Biochemist: This site on the Lumazine-binding protein from Pseudomonadota sets an alanine-rich helix beside a strand with backbone groups available for hydrogen bonding. How does a minibinder cover the nonpolar surface while satisfying the polar one?

The target is: MSTAYAELAAAMQLYFDGFYEGDVGTLKRVFHPCCHLISGTGGTLADEDMEAVYARIAARTNPARTGQARYDRILSIHLSGPETALVTCRIGIEPKLFTDYLNFVKLDGRWQIVSKVYSWVLIEDAAGALPAATAQAAE

The 83-residue starting binder is: MKIKKSSKDELIDILKEKIPDDAEIYVSDINGMLSAIVEAPNYNLAAILQPGGDLLLVFEKPDGSENVSITVDELDEYLKKIS

Predicted complex (target, then binder):
């Protein structure tokens, strides 16, 4: 059994915590510099390189500051060989609930995201289709 | 908050209710992410404990040729399909 599943789950913890805290340093540990964040939600193309993403995260009020609920969930991990993976996940940054398709490569012993395509809905529009959000972070 | 990550023993207990008695179980902890590898005659399984207490279950055929991600609620039905 490959160790990649555990390694990718650990990388996803950095991903979830980095976005929740707005911690660009943590996010740089999981994103490759070549990555673009791309979405077609609402029929308009969003396309950000990592410099734009990090600037936006550094400039905004991030979820941890307001104590937002966490919706973090890995939905699937699909490996292709020892160095290629698709991870799908949910992440909430209120008021939006994101579904992320993350293409990973393993380079120099490290899994890094090289492509993110995502969609989102409003959390309030999805509430009837979701399990209840996890109540709180640990005390 | 009282929602806690499952312990190593709890993860093993949950898995042992569902897997063959002769399956090998190997538990690991990478940066606080607890997981288990199960090696059984007909499948390999990675069980990944997520922060909210949910398990992600990833099955492979013994030769590593397929992988399928399921939840714990789907486990009994999936095990019947591959038996």
């Amino acid at each position: 059994m490959s160790t990649a599943y555990a390694e990718l789950a650990a990388a996803m913890q950095l991903y979830f915590d980095g976005f929740y805290e707005g911690d660009v340093g943590t996010l740089k540990r999981v994103f490759h510099p070549c990555c673009h964040l791309i979405s077609g939600t609402g029929g308009t193309l969003a396309d950000e390189d990592m410099e734009a993403v990090y600037a936006r995260i550094a400039a905004r009020t991030n979820p941890a500051r307001t104590g937002q609920a966490r919706y973090d969930r890995i939905l699937s991990i699909h490996l292709s060989g020892p160095e290629t993976a698709l991870v799908t996940c949910r992440i909430g940054i209120e008021p939006k609930l994101f579904t992320d398709y993350l293409n990973f490569v393993k380079l120099d012993g490290r899994w890094q995201i090289v492509s993110k395509v995502y969609s989102w809905v409003l959390i309030e529009d999805a509430a009837g289709a979701l399990p209840a959000a996890t109540a709180q972070a640990a005390e | 908050m009282k929602i806690k990550k499952s312990s190593k023993d709890e993860l093993i207990d949950i898995l042992k209710e569902k897997i063959p008695d002769d399956a090998e179980i190997y538990v690991s902890d990478i940066n606080g992410m607890l997981s288990a590898i199960v090696e059984a005659p007909n499948y390999n399984l990675a069980a990944i404990l997520q922060p909210g207490g949910d398990l992600l279950l990833v099955f492979e055929k013994p030769d590593g040729s397929e992988n399928v991600s399921i939840t714990v609620d789907e486990l009994d039905e999936y095990l019947k399909k591959i038996s």

Structural biologist: Every structure and binding outcome here is computed, with no experiment behind it. The binder lays a sheet across both features. Its Ile30, Met33, Ala46, Ile48 and Val58 cover the helix, while Gln50, Asn67 and Ser69 hydrogen-bond to the target strand's backbone. Each step is compared with the template, the best design so far.

Biochemist: What does G52H/N67H do?

Structural biologist: The prediction is essentially unchanged, so the template stays. Binder His52 reaches target Asp72 and Arg73, where glycine had no lasting contact. His67 still meets target His78, but bonds to the backbone of Ile77 instead of Leu79. Other contacts come and go, so the exchanges may cancel.

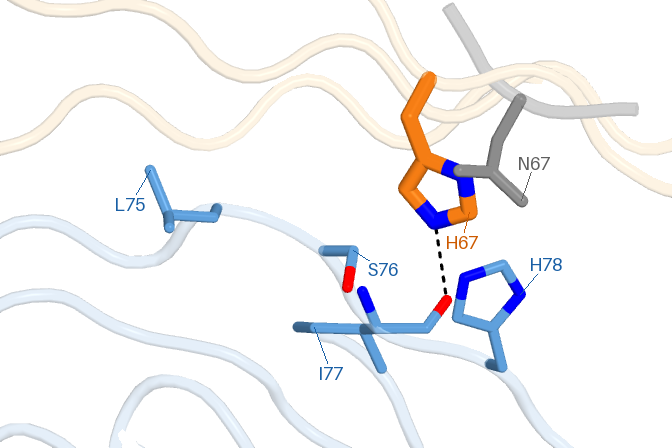
N67H near target Ser76, Ile77 and His78, with the old binder overlaid on the new pose, the old side chain gray, the new orange and target residues blue. These views use one predicted model apiece and draw its polar contacts as dashes; only those that persist from model to model count as bonds in the text.

Biochemist: And V58M?

Structural biologist: It brings a predicted loss. Binder Val58 rests against target Tyr5, and with methionine the binder cannot be placed reliably. A compact, branched side chain probably suits this strand position better than a long, flexible one.

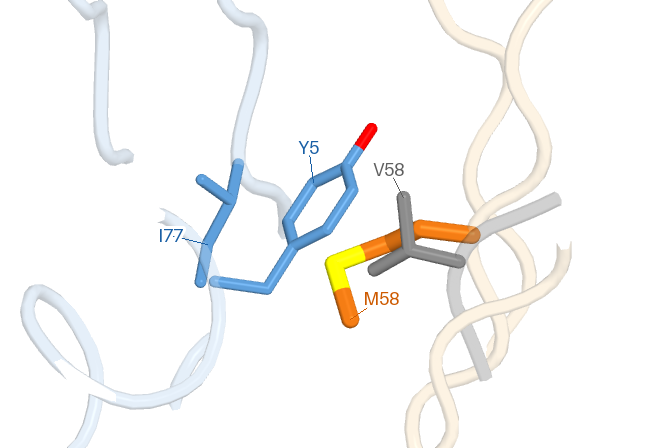
V58M with target Tyr5 and Ile77.

Biochemist: How does I30L fare?

Structural biologist: It comes out level. Binder Ile30 touches target Ala6 and Ala10; leucine touches Ala6 and Glu7, while binder Asn31 takes up Ala10. Either isomer seems able to cover the helix here, and the template keeps isoleucine.

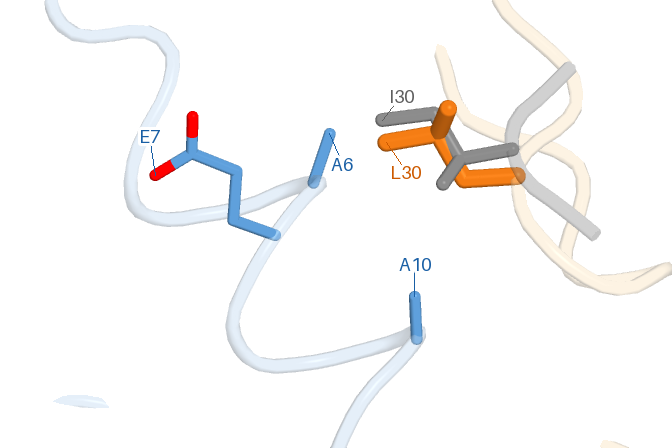
I30L beside target Ala6, Glu7 and Ala10.

Biochemist: What about E60L?

Structural biologist: A loss is predicted. Binder Glu60 lies against target Met1 and Tyr5 and hydrogen-bonds to the tyrosine. Leucine cannot make that bond and may also be the wrong shape, but without a dependable model of the complex the cause stays open.

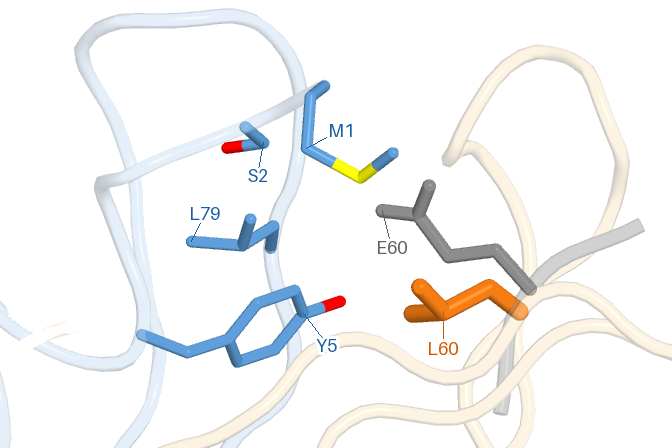
E60L among target Met1, Tyr5 and Leu79.

Biochemist: And M1Y, at the binder's own N-terminus?

Structural biologist: That makes no appreciable difference. Neither methionine nor tyrosine keeps contact with the target from this loop, so the ring apparently has nothing to act on.

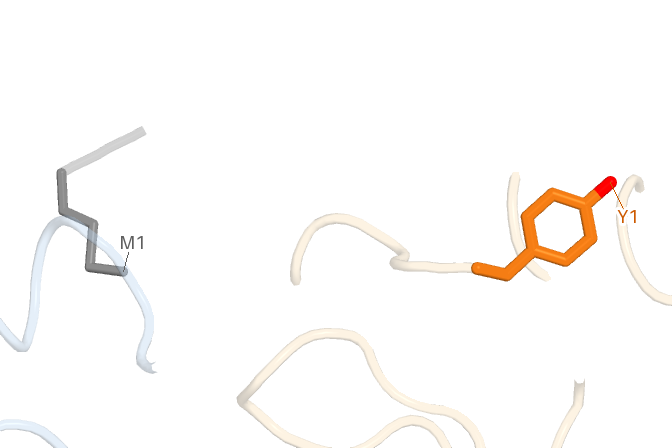
Binder M1Y, with the old binder overlaid on the new pose and no target residue close enough to draw.

Biochemist: What happens with S28I?

Structural biologist: This is a predicted gain, and it becomes the template. Binder Ser28 only grazes target Ala6, whereas isoleucine sits against it. Alanine's small methyl leaves room for a larger nonpolar partner, and isoleucine also favors strands, so both effects may help. Binder Ile30 also adds a contact with target Glu7, and binder Asn67 a hydrogen bond to target Tyr5.

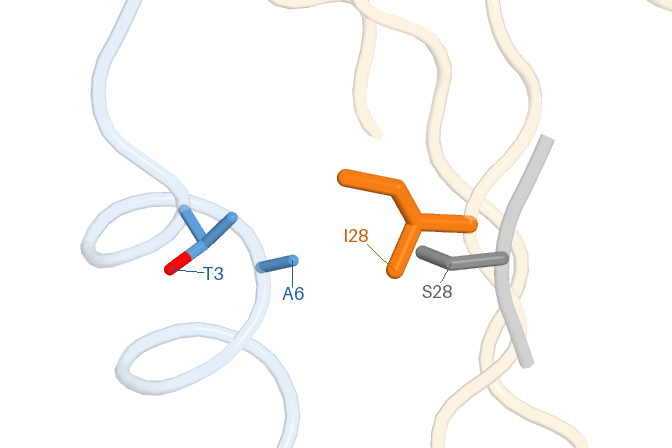
S28I with target Thr3 and Ala6.

Biochemist: What comes of S6V/I30D?

Structural biologist: The pair gives a predicted loss. Binder position 6 has no lasting target contact either way. Ile30 spans target Ala6, Glu7 and Ala10, but aspartate merely brushes Ala10. A carboxylate facing methyl groups and a glutamate is a plausible cause, although the substitutions are not separated.

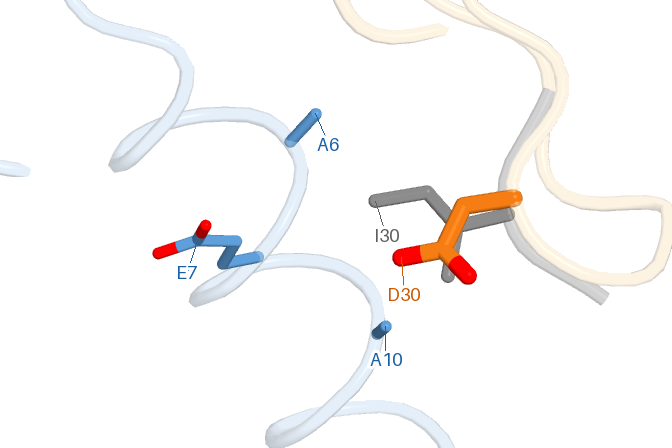
I30D beside target Ala6, Glu7 and Ala10.

Biochemist: And I37D?

Structural biologist: Predicted binding holds steady, and the template stands. Aspartate touches target Met1 as isoleucine does, and binder Glu39 joins it, though binder Asn67 loses its bond to target Tyr5. The target's chain end may be exposed enough to keep a nearby charge hydrated.

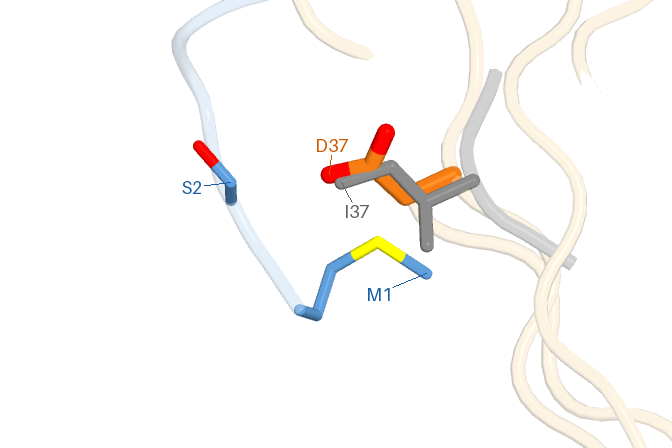
I37D with target Met1 and Ser2.

Biochemist: How about L56Q/E60Q?

Structural biologist: The result is a large predicted loss. Binder Leu56 covers target Ile74 and Ile77; glutamine gives up Ile77 and bonds to the backbone of Leu75. Binder Gln60 keeps target Met1 and the hydrogen bond to Tyr5, but no longer packs against that tyrosine. The new bond may not repay the lost nonpolar contact, though this step cannot divide the blame.

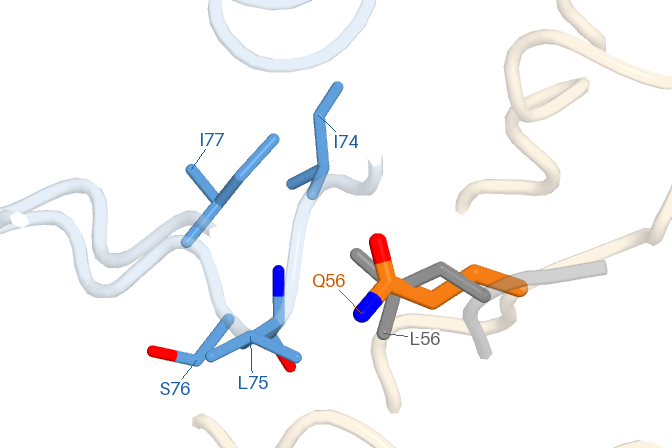
L56Q along target Ile74, Leu75, Ser76 and Ile77.

Biochemist: What does Q50M do?

Structural biologist: It causes a large predicted loss. Binder Gln50 touches target Arg73 and Ile74 and hydrogen-bonds to the Ile74 backbone. Methionine reaches target Ala9 and Ile74 but cannot replace that bond, and binder Asn67 and Ser69 lose contacts too. The amide probably helps align the sheet with the target strand.

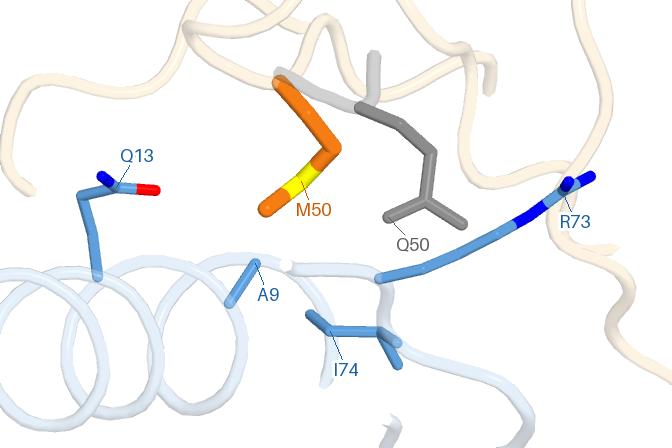
Q50M among target Ala9, Gln13, Arg73 and Ile74.

Biochemist: And N67A?

Structural biologist: Neither gain nor loss is predicted. Binder Asn67 bonds to target Tyr5 and touches His78. With alanine the binder shifts, so that this residue meets Tyr5 and forms a main-chain hydrogen bond with target Ile77. That bond needs no particular side chain and may compensate. The template keeps asparagine.

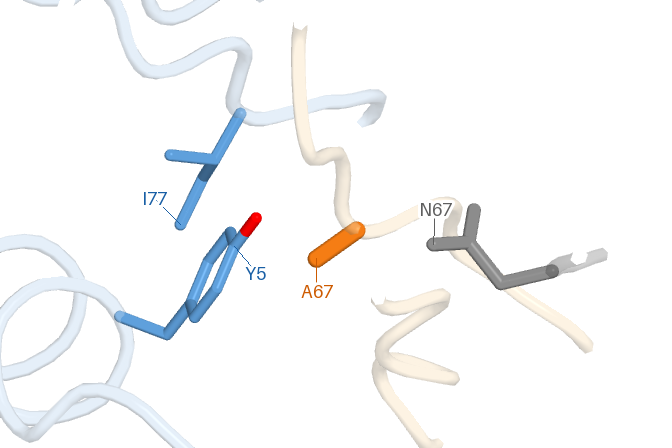
N67A with target Tyr5 and Ile77, the old binder overlaid on the new pose.

Biochemist: What about L56Q alone?

Structural biologist: The predicted loss is large. Leucine's fit against target Ile74 and Ile77 gives way to a complex with no trustworthy arrangement. This substitution is therefore damaging without E60Q, probably because a polar amide is a poor partner for those isoleucines.

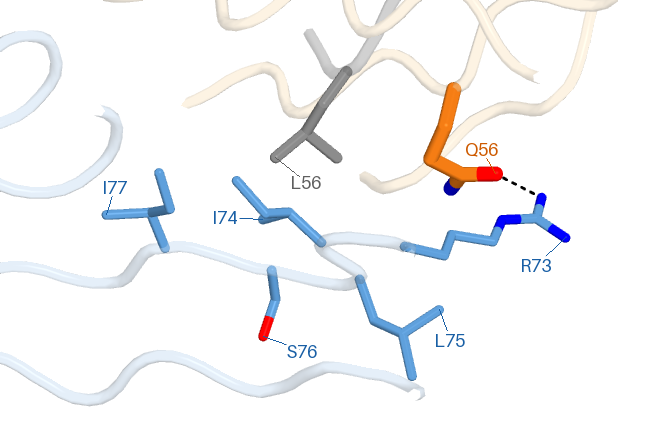
L56Q beside the target stretch from Arg73 to Ile77.

Biochemist: How does I48Y turn out?

Structural biologist: As a large predicted loss. Binder Ile48 nestles against target Tyr5 and Ala9, and the tyrosine variant finds no convincing placement. I infer that a long ring tipped with a hydroxyl is hard to accommodate there.

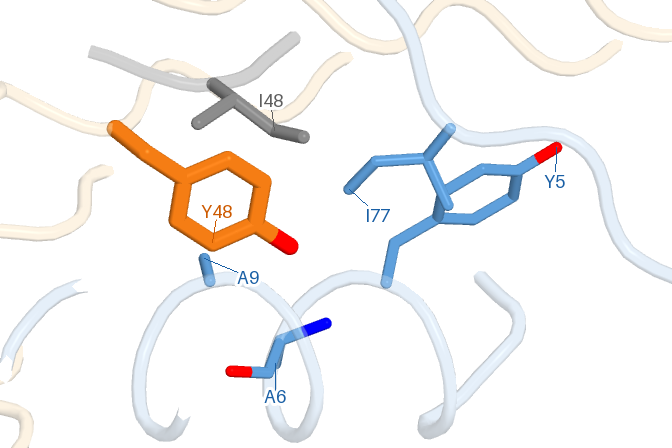
I48Y among target Tyr5, Ala6, Ala9 and Ile77.

Biochemist: And E60I?

Structural biologist: It roughly ties with the template, which keeps glutamate. Isoleucine retains contact with target Tyr5 while dropping target Met1 and the hydrogen bond, so that bond looks dispensable. The contrast with leucine may reflect isoleucine's strand-friendly branching, or the different template.

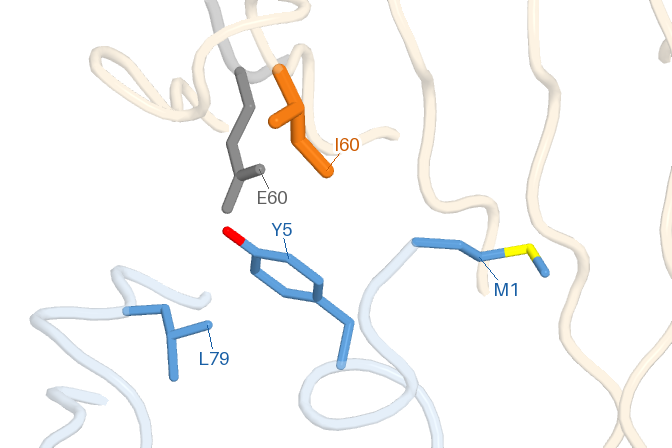
E60I with target Met1, Tyr5 and Leu79.

Biochemist: What follows from G52A?

Structural biologist: No clear change, so glycine stays. In this binder loop, glycine skims target Thr134 and alanine skims Arg73. Binder Pro51 gains contacts with target Phe16 and Asp72, apparently to little effect.

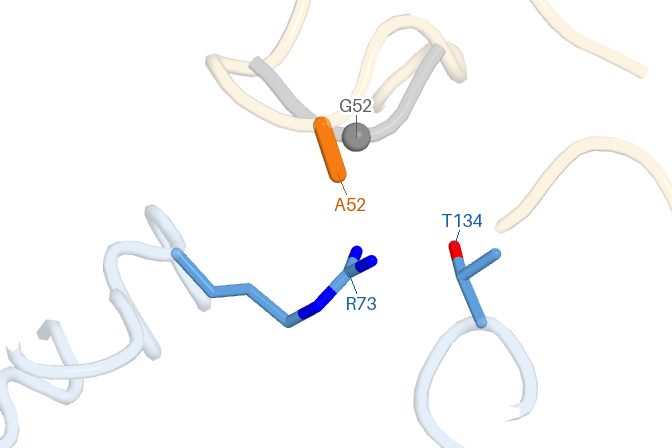
G52A with target Arg73 and Thr134.

Biochemist: And P51Q?

Structural biologist: A predicted gain makes this the new template. Binder Pro51 only brushes target Gln13 and Gln136, and glutamine likewise brushes Gln13, so its own contacts do not explain the result. Elsewhere, binder Ser35, Ala46 and Asn67 pick up target Ala6, Met1 and Tyr5, respectively, while binder Glu60 loses its packing against Tyr5. Removing proline might let the sheet settle differently.

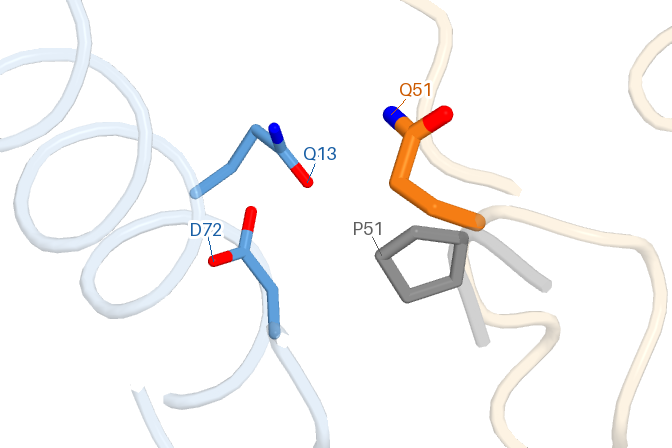
P51Q near target Gln13 and Asp72.

Biochemist: What does I28M/I30L give?

Structural biologist: A large loss in predicted binding. Binder Ile28 and Ile30 together cover target Thr3, Ala6, Glu7 and Ala10, and the variant has no reliable bound structure. I30L was neutral beside Ser28, so suspicion falls on methionine or on the combination, which removes two beta-branched residues from one strand.

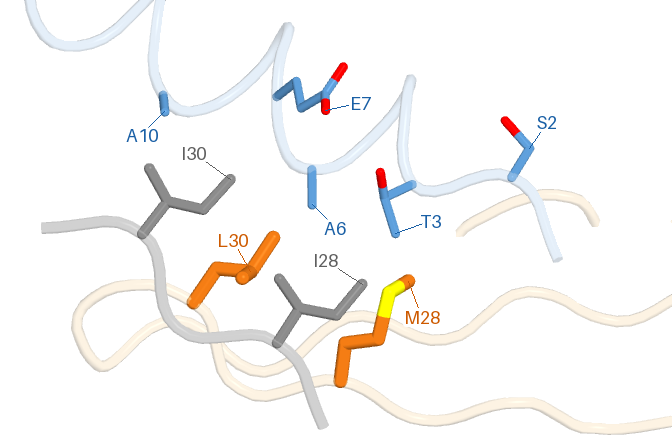
I28M/I30L facing target Thr3, Ala6, Glu7 and Ala10.

Biochemist: How about E24K/S35T?

Structural biologist: Together they yield a predicted gain, and both enter the template. Binder Thr35 meets target Ala6 as serine does, with an extra methyl that may improve the fit. Binder Leu56 adds target Ser76, and binder Glu60 again lies against target Tyr5. Position 24 has no persistent target contact, but its charge reversal could still matter, so neither substitution gets sole credit.

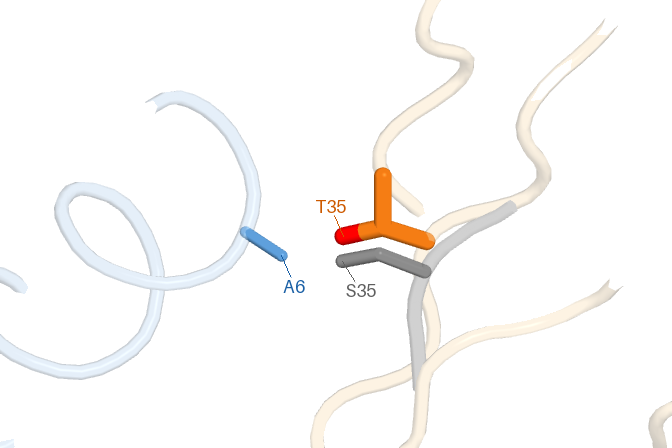
S35T beside target Ala6.

Biochemist: And M1V in the binder?

Structural biologist: The prediction hardly moves, and methionine remains. Neither side chain engages the target consistently, just as with tyrosine.

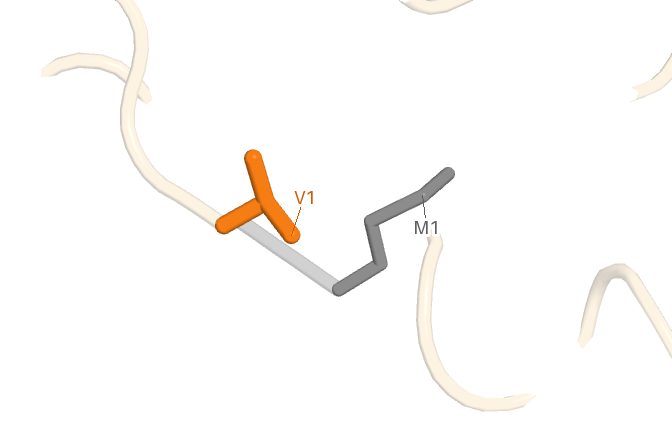
Binder M1V, with no target residue near enough to draw.

Biochemist: Which design is best overall?

Structural biologist: The one carrying E24K/S28I/S35T/P51Q, which shows a large predicted gain over the start and a confidently modelled interface.

Its sequence is: MKIKKSSKDELIDILKEKIPDDAKIYVIDINGMLTAIVEAPNYNLAAILQQGGDLLLVFEKPDGSENVSITVDELDEYLKKIS

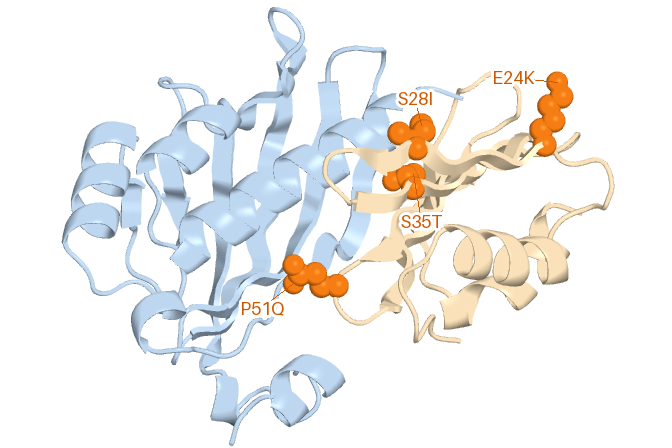
The whole final complex, with the target pale blue, the binder pale orange and side chains that differ from the start as orange spheres.

Biochemist: So what does this target want from a binder?

Structural biologist: Against the target helix, the predictions favor compact, beta-branched side chains: binder Ile28, Ile30 and possibly Thr35 around target Ala6, binder Ile48 at target Ala9, and binder Val58 at target Tyr5. Along the strand, they favor binder Leu56 over target Ile74 and Ile77, with binder Gln50 bonding to the backbone. Binder Asp54 forms a salt bridge with target Arg73, and binder Ser69 bonds to the target Ile77 backbone, though neither is varied. Glutamine is preferred to proline at binder position 51, while positions 37, 52 and 67 tolerate change, and 60 accepts isoleucine although leucine fares worse.

The predictions argue against a polar residue at binder position 56, a bulky ring at 48, methionine at 58 and losing the amide at 50. Less certainly, because they come paired with other substitutions, aspartate at 30 and methionine at 28 are also best avoided.